Target, an isochorismatase family protein from an unclassified Aliiglaciecola: MSQKPIRTKSSQILMVDVQSSLYTALDGAEAMLKKCLTLLTAGQRLGIPITAVEQNPQGLGNTVAPLSEFASDTFVKTTFSAFGHSPLSSHLNNLQRSQQRSDLILFGCEAHVCLLQTALDAKRAGYNSVVVWDACASRYEQDRDIAKHRLLAAQCTLVTTESLVFEWLEDYQHPQFKSLIAQIKQH

Starting design, a 67-residue minibinder: MSLTQRIYRRLAPLIPLSEAVSGHFALQRFLLEKGFVNKNGLDTDKKPEDEDELFREFQAYFERLRQ

In silico complex, binder last:
Amino acid sequence: MSQKPIRTKSSQILMVDVQSSLYTALDGAEAMLKKCLTLLTAGQRLGIPITAVEQNPQGLGNTVAPLSEFASDTFVKTTFSAFGHSPLSSHLNNLQRSQQRSDLILFGCEAHVCLLQTALDAKRAGYNSVVVWDACASRYEQDRDIAKHRLLAAQCTLVTTESLVFEWLEDYQHPQFKSLIAQIKQH
Amino acid sequence: MSLTQRIYRRLAPLIPLSEAVSGHFALQRFLLEKGFVNKNGLDTDKKPEDEDELFREFQAYFERLRQ
Repeated sequence: MSQKPIRTKSSQILMVDVQSSLYTALDGAEAMLKKCLTLLTAGQRLGIPITAVEQNPQGLGNTVAPLSEFASDTFVKTTFSAFGHSPLSSHLNNLQRSQQRSDLILFGCEAHVCLLQTALDAKRAGYNSVVVWDACASRYEQDRDIAKHRLLAAQCTLVTTESLVFEWLEDYQHPQFKSLIAQIKQH
Repeated sequence: MSLTQRIYRRLAPLIPLSEAVSGHFALQRFLLEKGFVNKNGLDTDKKPEDEDELFREFQAYFERLRQ
């Protein structure tokens, strides 16, 4: 199999369950959210479609305020995997078919529950399942660590926010390079 | 839309992007202290009578934290 770079035109972003009640439990929530903000800012400026999904927002709250405005489409699910919700999976599939966006860029919470199950299902559905690991969190470190092992064993692609943004930019002469690199240095 | 989201939308254009996350956490703490959100960041049954005044109170609170 060829390994090909992740490009803006082949990417679509799915933000998984980054909801109000999660980050009140995590010491690392601020750092994780800063990575999410950097990633979504880059995606928006680079013309990459951004979709959000929420689990039980009545009980867990909506997508956190700094991030919610970046998504053009937001879905509500009852399943842990986003792929168990047909309207969402159909939306992602339409982007894949109509725009050739087979690099599914995933991040969110919890790394060992909704994020993990979504990433594994994306792999099985034929996407390049790309997990932005520094933009993923769990309440407990051991759960996050074991989820990483399962993602690697399933041959999902793991990246960091900075690495992915540089991969999208390709060239320091890109019109967005200066502003996006400045944001990366701040976070 | 939650109260946090409504107030944050008013804050966002007035701060640099580097303060977006810290601004959100400050807003959550402020609303928690006022009883408008619970410990999980969800709206309570308490509703502000005047969201414009609430936003102005938050701005003063946030400005003190930024010093």

The site is mostly helical. On the target it includes a largely nonpolar stretch formed by Tyr23, Leu33, Leu37, Val64, Ala65 and Pro66, along with the charged Glu30, Lys34 and Glu69, the polar Thr41 and Gln183, and loop residues Ser20 and Ser21. The starting binder meets this surface with helix 1 (Gln5, Tyr8, Arg9), helix 2 (Leu17, Val21, His24, Phe25) and a loop (Asn40, Leu42).

All structures and binding outcomes described here are computed predictions, and none has been measured in an assay. Each round makes one or two replacements in the working design, meaning the best binder so far, and is judged against it.

## Round 1: position 8

Binder Tyr8, in helix 1, rests against target Ala65 and Pro66. In terms of predicted binding, p.Tyr8Ile is a large step backward from the working design.

The variant has no reliable pose, so its contacts cannot be read. Aromatic rings stack well on proline, and the shorter, branched isoleucine probably cannot cover the same surface. Tyr8 stays.

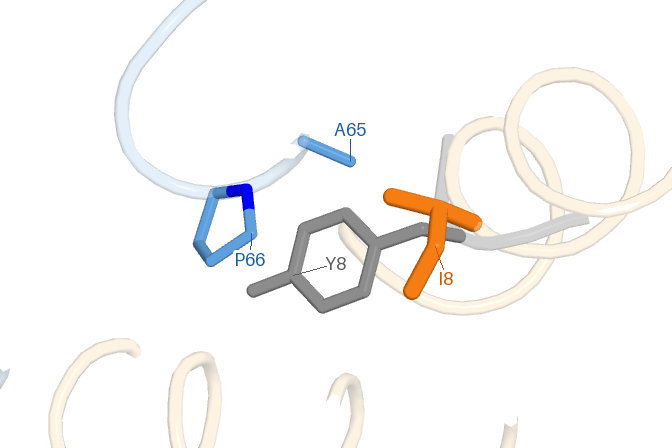
Close-up of p.Tyr8Ile beside target Ala65 and Pro66, with the old side chain in gray, the new one in orange and target residues in blue. Here and below, any dashes link polar atoms that lie close in one sampled model; some don't hold up in repeat predictions, and the text doesn't count them.

## Round 2: position 25

Binder Phe25, in helix 2, lies against target Tyr23, Glu30 and Leu33. In the p.Phe25Arg variant, the binder's predicted hold on the target is weaker.

The complex cannot be modelled with confidence. Although arginine could in principle pair with target Glu30, a charged group may be a poor substitute for nonpolar packing beside Tyr23 and Leu33. The replacement is dropped.

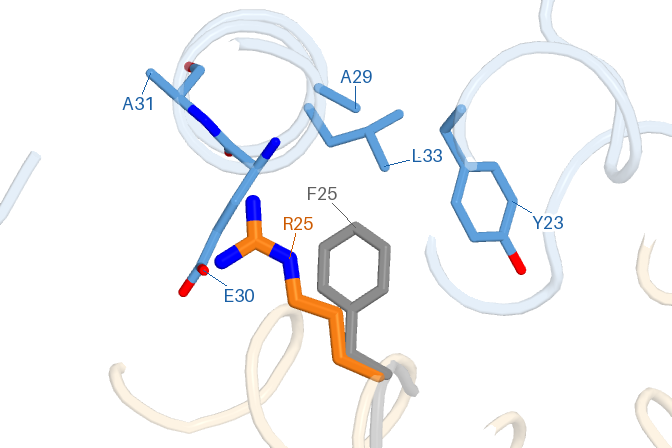
Close-up of p.Phe25Arg, laid onto the earlier design's pose, with target Tyr23, Glu30 and Leu33.

## Round 3: positions 24 and 42

Binder His24, in helix 2, hydrogen-bonds to target Tyr23 and touches both that residue and Pro66, while loop residue Leu42 sits against target Gly59. After p.His24Tyr + p.Leu42Lys, the binder is expected to show a large loss in affinity.

No dependable pose emerges. Losing the histidine's hydrogen bond or adding a charge to the loop could each be costly, and the pairing does not separate them. Neither replacement is kept.

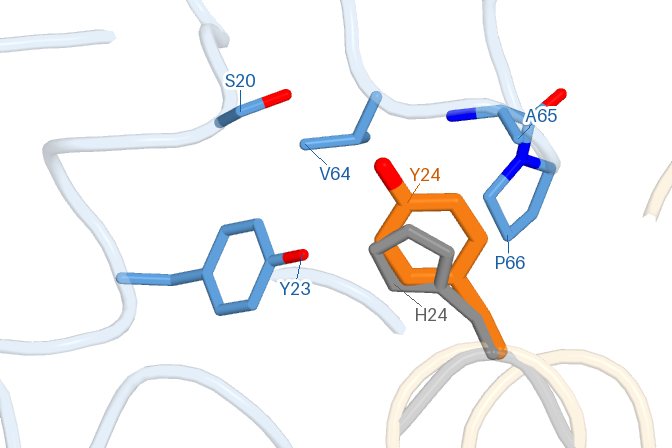
Close-up of p.His24Tyr, laid onto the earlier design's pose, with target Tyr23, Val64, Ala65 and Pro66.

## Round 4: positions 17 and 41

Binder Leu17, in helix 2, contacts target Leu37, Thr41 and Gln183, and Gly41 in the binder's loop only grazes target Ser20. Benchmarked against the working design, p.Leu17Tyr + p.Gly41Ala ranks higher for predicted binding.

Tyr17 retains the leucine's partners and also reaches target His187. Ala41 settles against target Ser20, although binder Asn40 stops packing against target Ser21. Both new side chains plausibly fill unoccupied space, and the gain cannot be assigned to either alone. Both enter the working design.

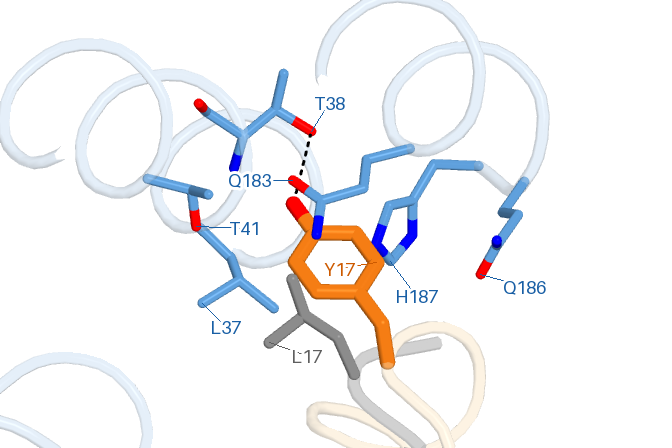
Close-up of p.Leu17Tyr with target Leu37, Thr41, Gln183 and His187.

## Round 5: position 24

In the current working design, binder His24 packs only against target Pro66. The binder is changed by p.His24Phe, and the predicted consequence is enhanced binding.

Phe24 contacts target Tyr23, Leu33, Val64, Ala65 and Pro66. This hydrophobic patch likely suits a nonpolar ring better than the polar imidazole. Binder Phe25 also gains target Ala29, whereas helix 1 loosens: Gln5 loses its packing on target Ala65 and its hydrogen bond to the Thr63 backbone, and Arg9 no longer packs on target Glu69. Phe24 is carried forward.

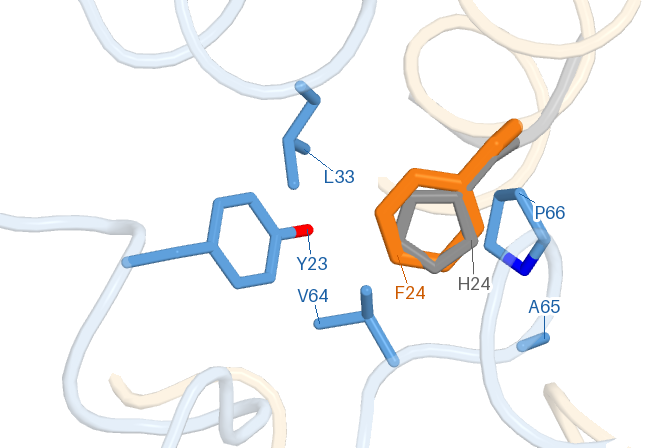
Close-up of p.His24Phe with target Tyr23, Leu33, Val64, Ala65 and Pro66.

## Round 6: position 22

Binder Ser22, in helix 2, makes only glancing contact with target Glu30. For predicted binding, p.Ser22Tyr is a step backward.

Tyr22 finds no stable partner on the target. Binder Phe25 loses target Ala29 while Gln5 regains target Ala65, which suggests a small shift in seating, but these contacts do not clearly explain the loss. Ser22 is retained.

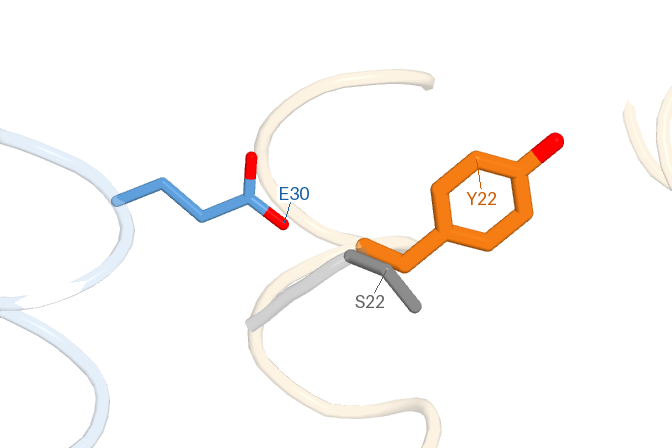
Close-up of p.Ser22Tyr with target Glu30.

## Round 7: position 5

Binder Gln5, in helix 1, brushes target Asn62, Thr63, Ala65 and Ser68. In the p.Gln5Tyr variant, the modelled hold on the target is essentially unchanged.

Tyr5 lies on target Ala65 and hydrogen-bonds to Glu69, and binder Tyr17 gains a hydrogen bond to the backbone of target Leu37. Such bonds may do little more than replace bonds to water, so added contacts need not mean tighter predicted binding. The working design stays as it is.

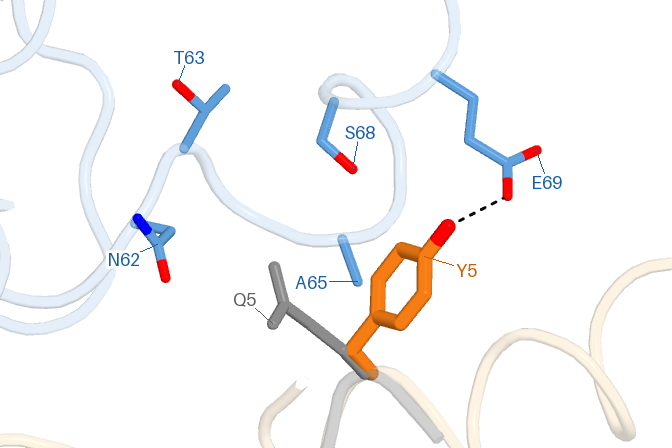
Close-up of p.Gln5Tyr with target Asn62, Thr63, Ala65, Ser68 and Glu69.

## Round 8: position 41

Binder Ala41 rests on target Ser20. After p.Ala41Glu, the binder shows a large loss in computed affinity.

Glu41 keeps no steady contact with the target. New packing of binder Arg9 on target Glu69, and of binder Asp43 on target Gly61, does not compensate. A carboxylate is costly to remove from water without a partner, so its charge may displace the loop. Ala41 stays.

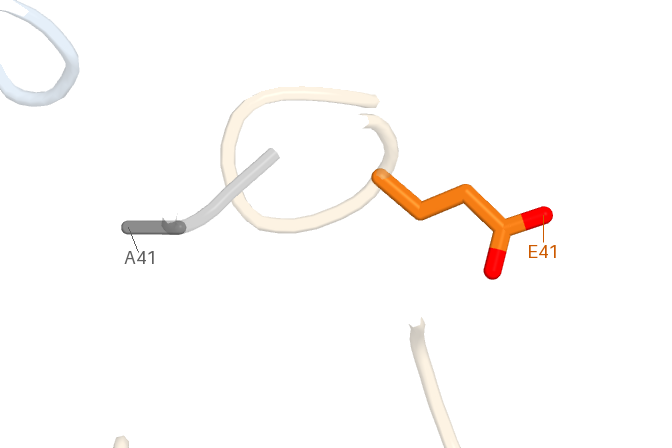
Close-up of p.Ala41Glu, with the old binder laid onto the new pose and no target residue near enough to be drawn.

## Round 9: positions 17 and 24

Binder Tyr17 packs against target Leu37, Thr41, Gln183 and His187 and hydrogen-bonds to Thr41. Binder Phe24 covers the patch of target Tyr23, Leu33 and Val64 to Pro66. Against the working design, p.Tyr17Met + p.Phe24Gln ranks lower for predicted binding.

Met17 touches only target Leu37, and Gln24 keeps Pro66 while hydrogen-bonding to Tyr23. Binder Ser18 loses target Gln186, though Leu42 regains target Gly59. Reduced packing at both former rings is the likely cause, with the share of each unknown. The pair is discarded.

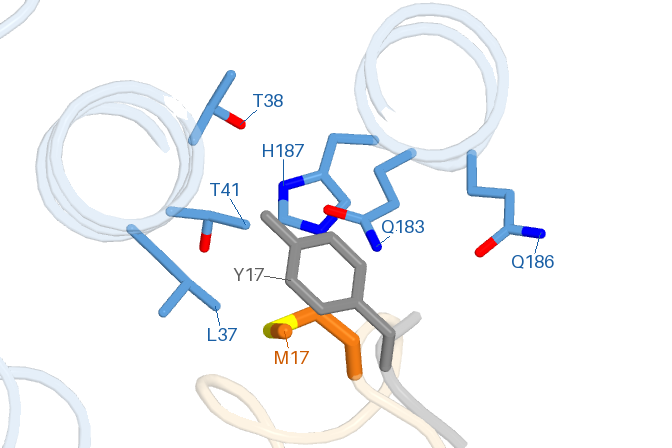
Close-up of p.Tyr17Met with target Leu37, Thr41, Gln183 and His187.

## Round 10: positions 24 and 42

Binder Phe24 occupies its hydrophobic patch, and Leu42 lightly touches target Ser21, Gly59, Leu60 and Gly61. The binder is changed by p.Phe24Val + p.Leu42Phe, and what follows is a severe impairment of predicted binding.

The variant cannot be placed reliably on the target. Valine is probably too short to span the patch and is less favorable in a helix, while a ring at position 42 may crowd the loop. Either could be responsible, and neither is adopted.

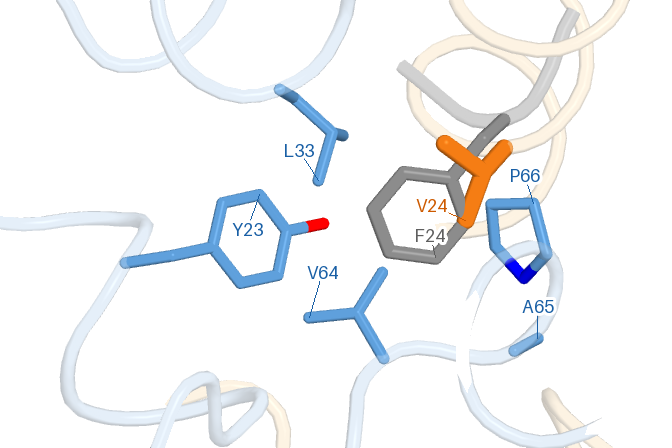
Close-up of p.Phe24Val with target Tyr23, Leu33, Val64, Ala65 and Pro66.

## Round 11: positions 24 and 41

Binder Phe24 again starts on the patch around target Pro66, and Ala41 on target Ser20. In terms of predicted binding, p.Phe24Tyr + p.Ala41Phe is neither a clear gain nor a clear loss.

Tyr24 keeps target Val64, Ala65 and Pro66 but gives up Tyr23 and Leu33, and Phe41 contacts target Thr24 instead of Ser20. Both appear tolerated, although opposing effects could cancel. This casts suspicion on Lys42 in round 3 and suggests that bulk alone is not the problem with Glu41. The working design is unchanged.

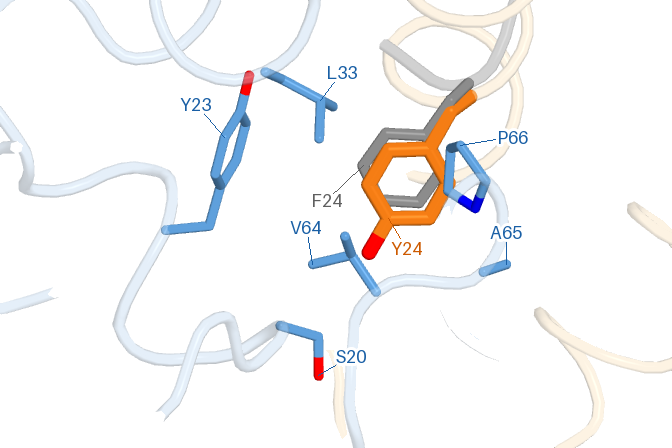
Close-up of p.Phe24Tyr with target Tyr23, Leu33, Val64, Ala65 and Pro66.

## Round 12: positions 24 and 40

Binder Phe24 spans the patch from target Leu33 to Pro66, and Asn40 makes a backbone hydrogen bond with target Ser21. In the p.Phe24Met + p.Asn40Ser variant, the predicted hold on the target is weaker.

Met24 retains only target Tyr23 and Pro66, and Ser40 merely skims target Ser20 and Ser21. Binder Gln28 gains packing on target Tyr23. The flexible methionine seems to cover less than the ring, but the lost loop hydrogen bond may matter as well. Both replacements are set aside.

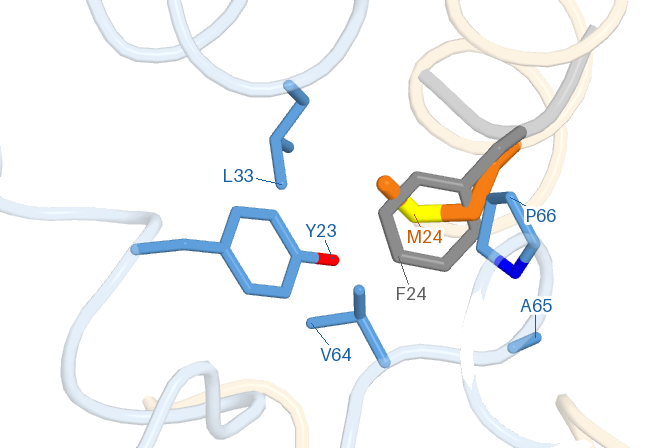
Close-up of p.Phe24Met with target Tyr23, Leu33, Val64, Ala65 and Pro66.

## Round 13: positions 21 and 42

Binder Val21, in helix 2, sits against target Leu33 and Lys34, and Leu42 lies at the edge of target Ser21 and Gly59 to Gly61. After p.Val21Thr + p.Leu42His, the binder is predicted to lose a great deal of affinity.

There is no trustworthy pose to inspect. Threonine resembles valine in shape but would put a hydroxyl against a nonpolar surface. Leu42 may instead matter more than its light contacts imply, perhaps by shaping the loop. Val21 and Leu42 both stay.

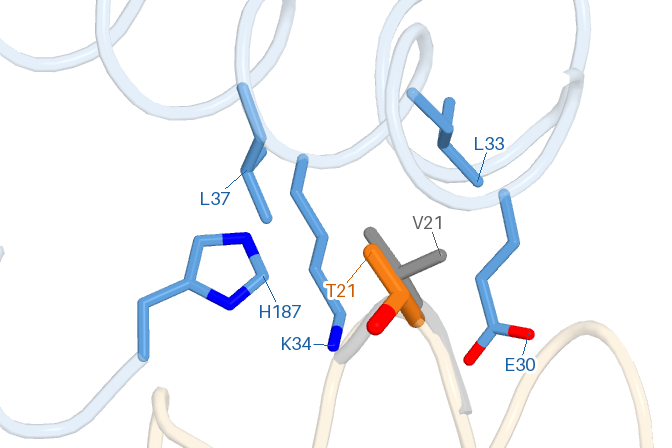
Close-up of p.Val21Thr with target Glu30, Leu33, Lys34 and Leu37.

## Round 14: position 20

Binder Ala20, in helix 2, scarcely reaches target Leu37 and Pro66. Benchmarked against the working design, p.Ala20Trp ranks higher for predicted binding.

Trp20 packs against target Leu37, and binder Tyr17 gains a hydrogen bond to that residue's backbone. The same bond appears in round 7 without benefit, so the likelier explanation is that the large indole covers hydrophobic surface that alanine leaves open. Trp20 joins the working design.

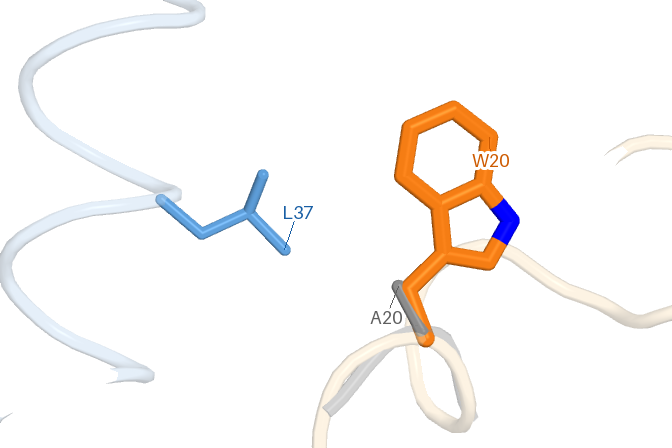
Close-up of p.Ala20Trp with target Leu37.

## Round 15: positions 5 and 25

Binder Gln5 is only loosely in touch with target Asn62, Thr63, Ala65 and Ser68, while Phe25 lies on target Tyr23, Ala29 and Glu30. The binder is changed by p.Gln5Lys + p.Phe25Met, and the computed effect on binding is an enhancement.

Lys5 forms a salt bridge with target Glu69 and a hydrogen bond with Ser68. Met25 keeps target Tyr23 and Glu30, preserving a nonpolar contact that arginine would not supply. Binder Leu42 regains target Gly59, and Phe24 loses target Leu33. Charge pairing is a plausible source of the gain, but neither replacement is tested alone. Both are carried forward.

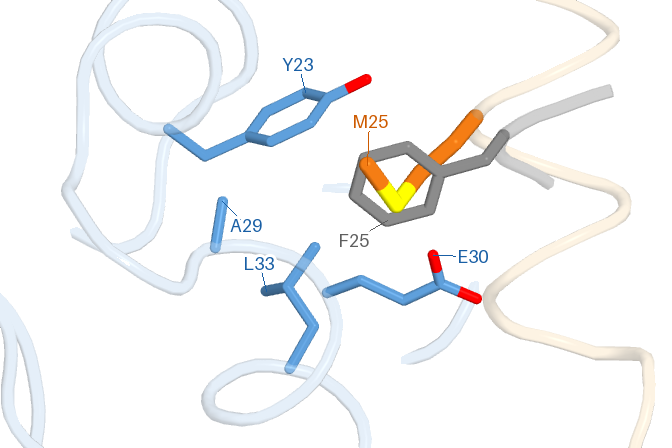
Close-up of p.Phe25Met with target Tyr23, Ala29, Glu30 and Leu33.

## Round 16: positions 17 and 24

Binder Tyr17 packs against target Leu37, Thr41 and Gln183, with hydrogen bonds to Thr41 and the Leu37 backbone. Binder Phe24 contacts target Tyr23, Val64, Ala65 and Pro66. For predicted binding, p.Tyr17Phe + p.Phe24Met is a large step backward.

The pose becomes too uncertain to interpret. Phenylalanine lacks the tyrosine's hydrogen-bonding hydroxyl, and methionine covers less of the patch in round 12. The heavier loss here hints that the hydroxyl matters, although the two rounds differ at other positions too. The pair is not kept.

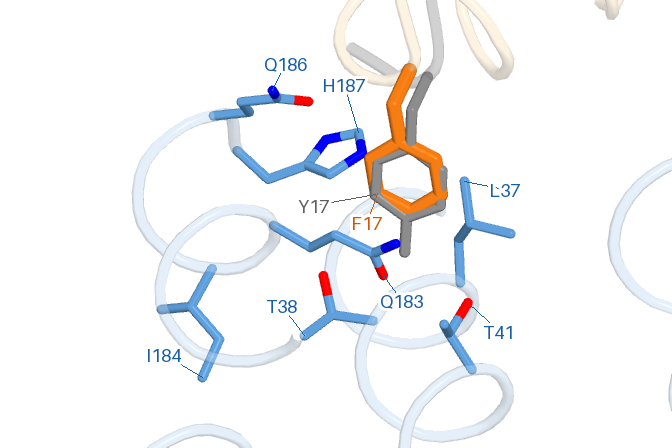
Close-up of p.Tyr17Phe with target Leu37, Thr41, Gln183 and His187.

## The resulting design

The best design carries p.Gln5Lys + p.Leu17Tyr + p.Ala20Trp + p.His24Phe + p.Phe25Met + p.Gly41Ala. It is predicted to bind far better than the starting design, and its interface is modelled with confidence.

Final sequence: MSLTKRIYRRLAPLIPYSEWVSGFMALQRFLLEKGFVNKNALDTDKKPEDEDELFREFQAYFERLRQ

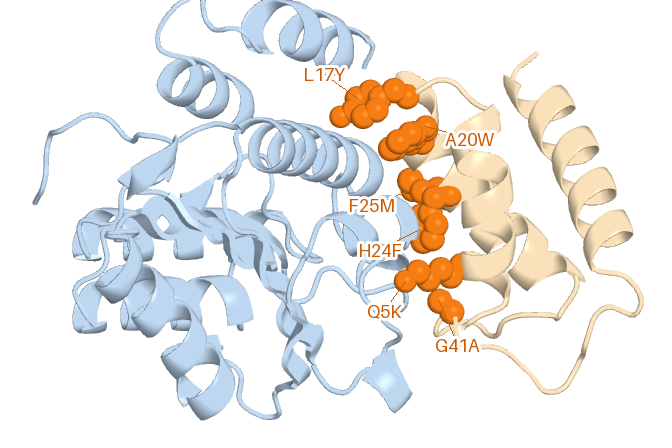
The whole final complex, with the target in pale blue, the binder in pale orange and side chains that differ from the start as orange spheres.

## What the target favors

The predictions favor a largely nonpolar face on binder helix 2. Position 24 does best with phenylalanine against target Tyr23 and Val64 to Pro66, and position 20 gains from tryptophan on target Leu37. Tyrosine at 17 combines packing with hydrogen bonds around target Leu37 and Thr41. Valine at 21, on target Leu33, Lys34 and Leu37, and methionine or phenylalanine at 25, beside target Tyr23, complete the face. At its edges, binder Ser18 touches target Gln186 and Gln28 hydrogen-bonds to target Tyr23.

On helix 1, the predictions favor keeping the Tyr8 ring over target Ala65 and Pro66, with positive side chains at 5 and 9 facing target Glu69. In the loop, they favor an uncharged residue such as alanine at 41 and leucine at 42.

The single replacements to avoid are isoleucine at 8, tyrosine at 22, arginine at 25 and glutamate at 41. Predicted binding also falls whenever Tyr17, Val21, Asn40 or Leu42 is replaced, or Phe24 gives way to a nonaromatic residue, but those warnings rest on paired replacements and are less certain for any one position.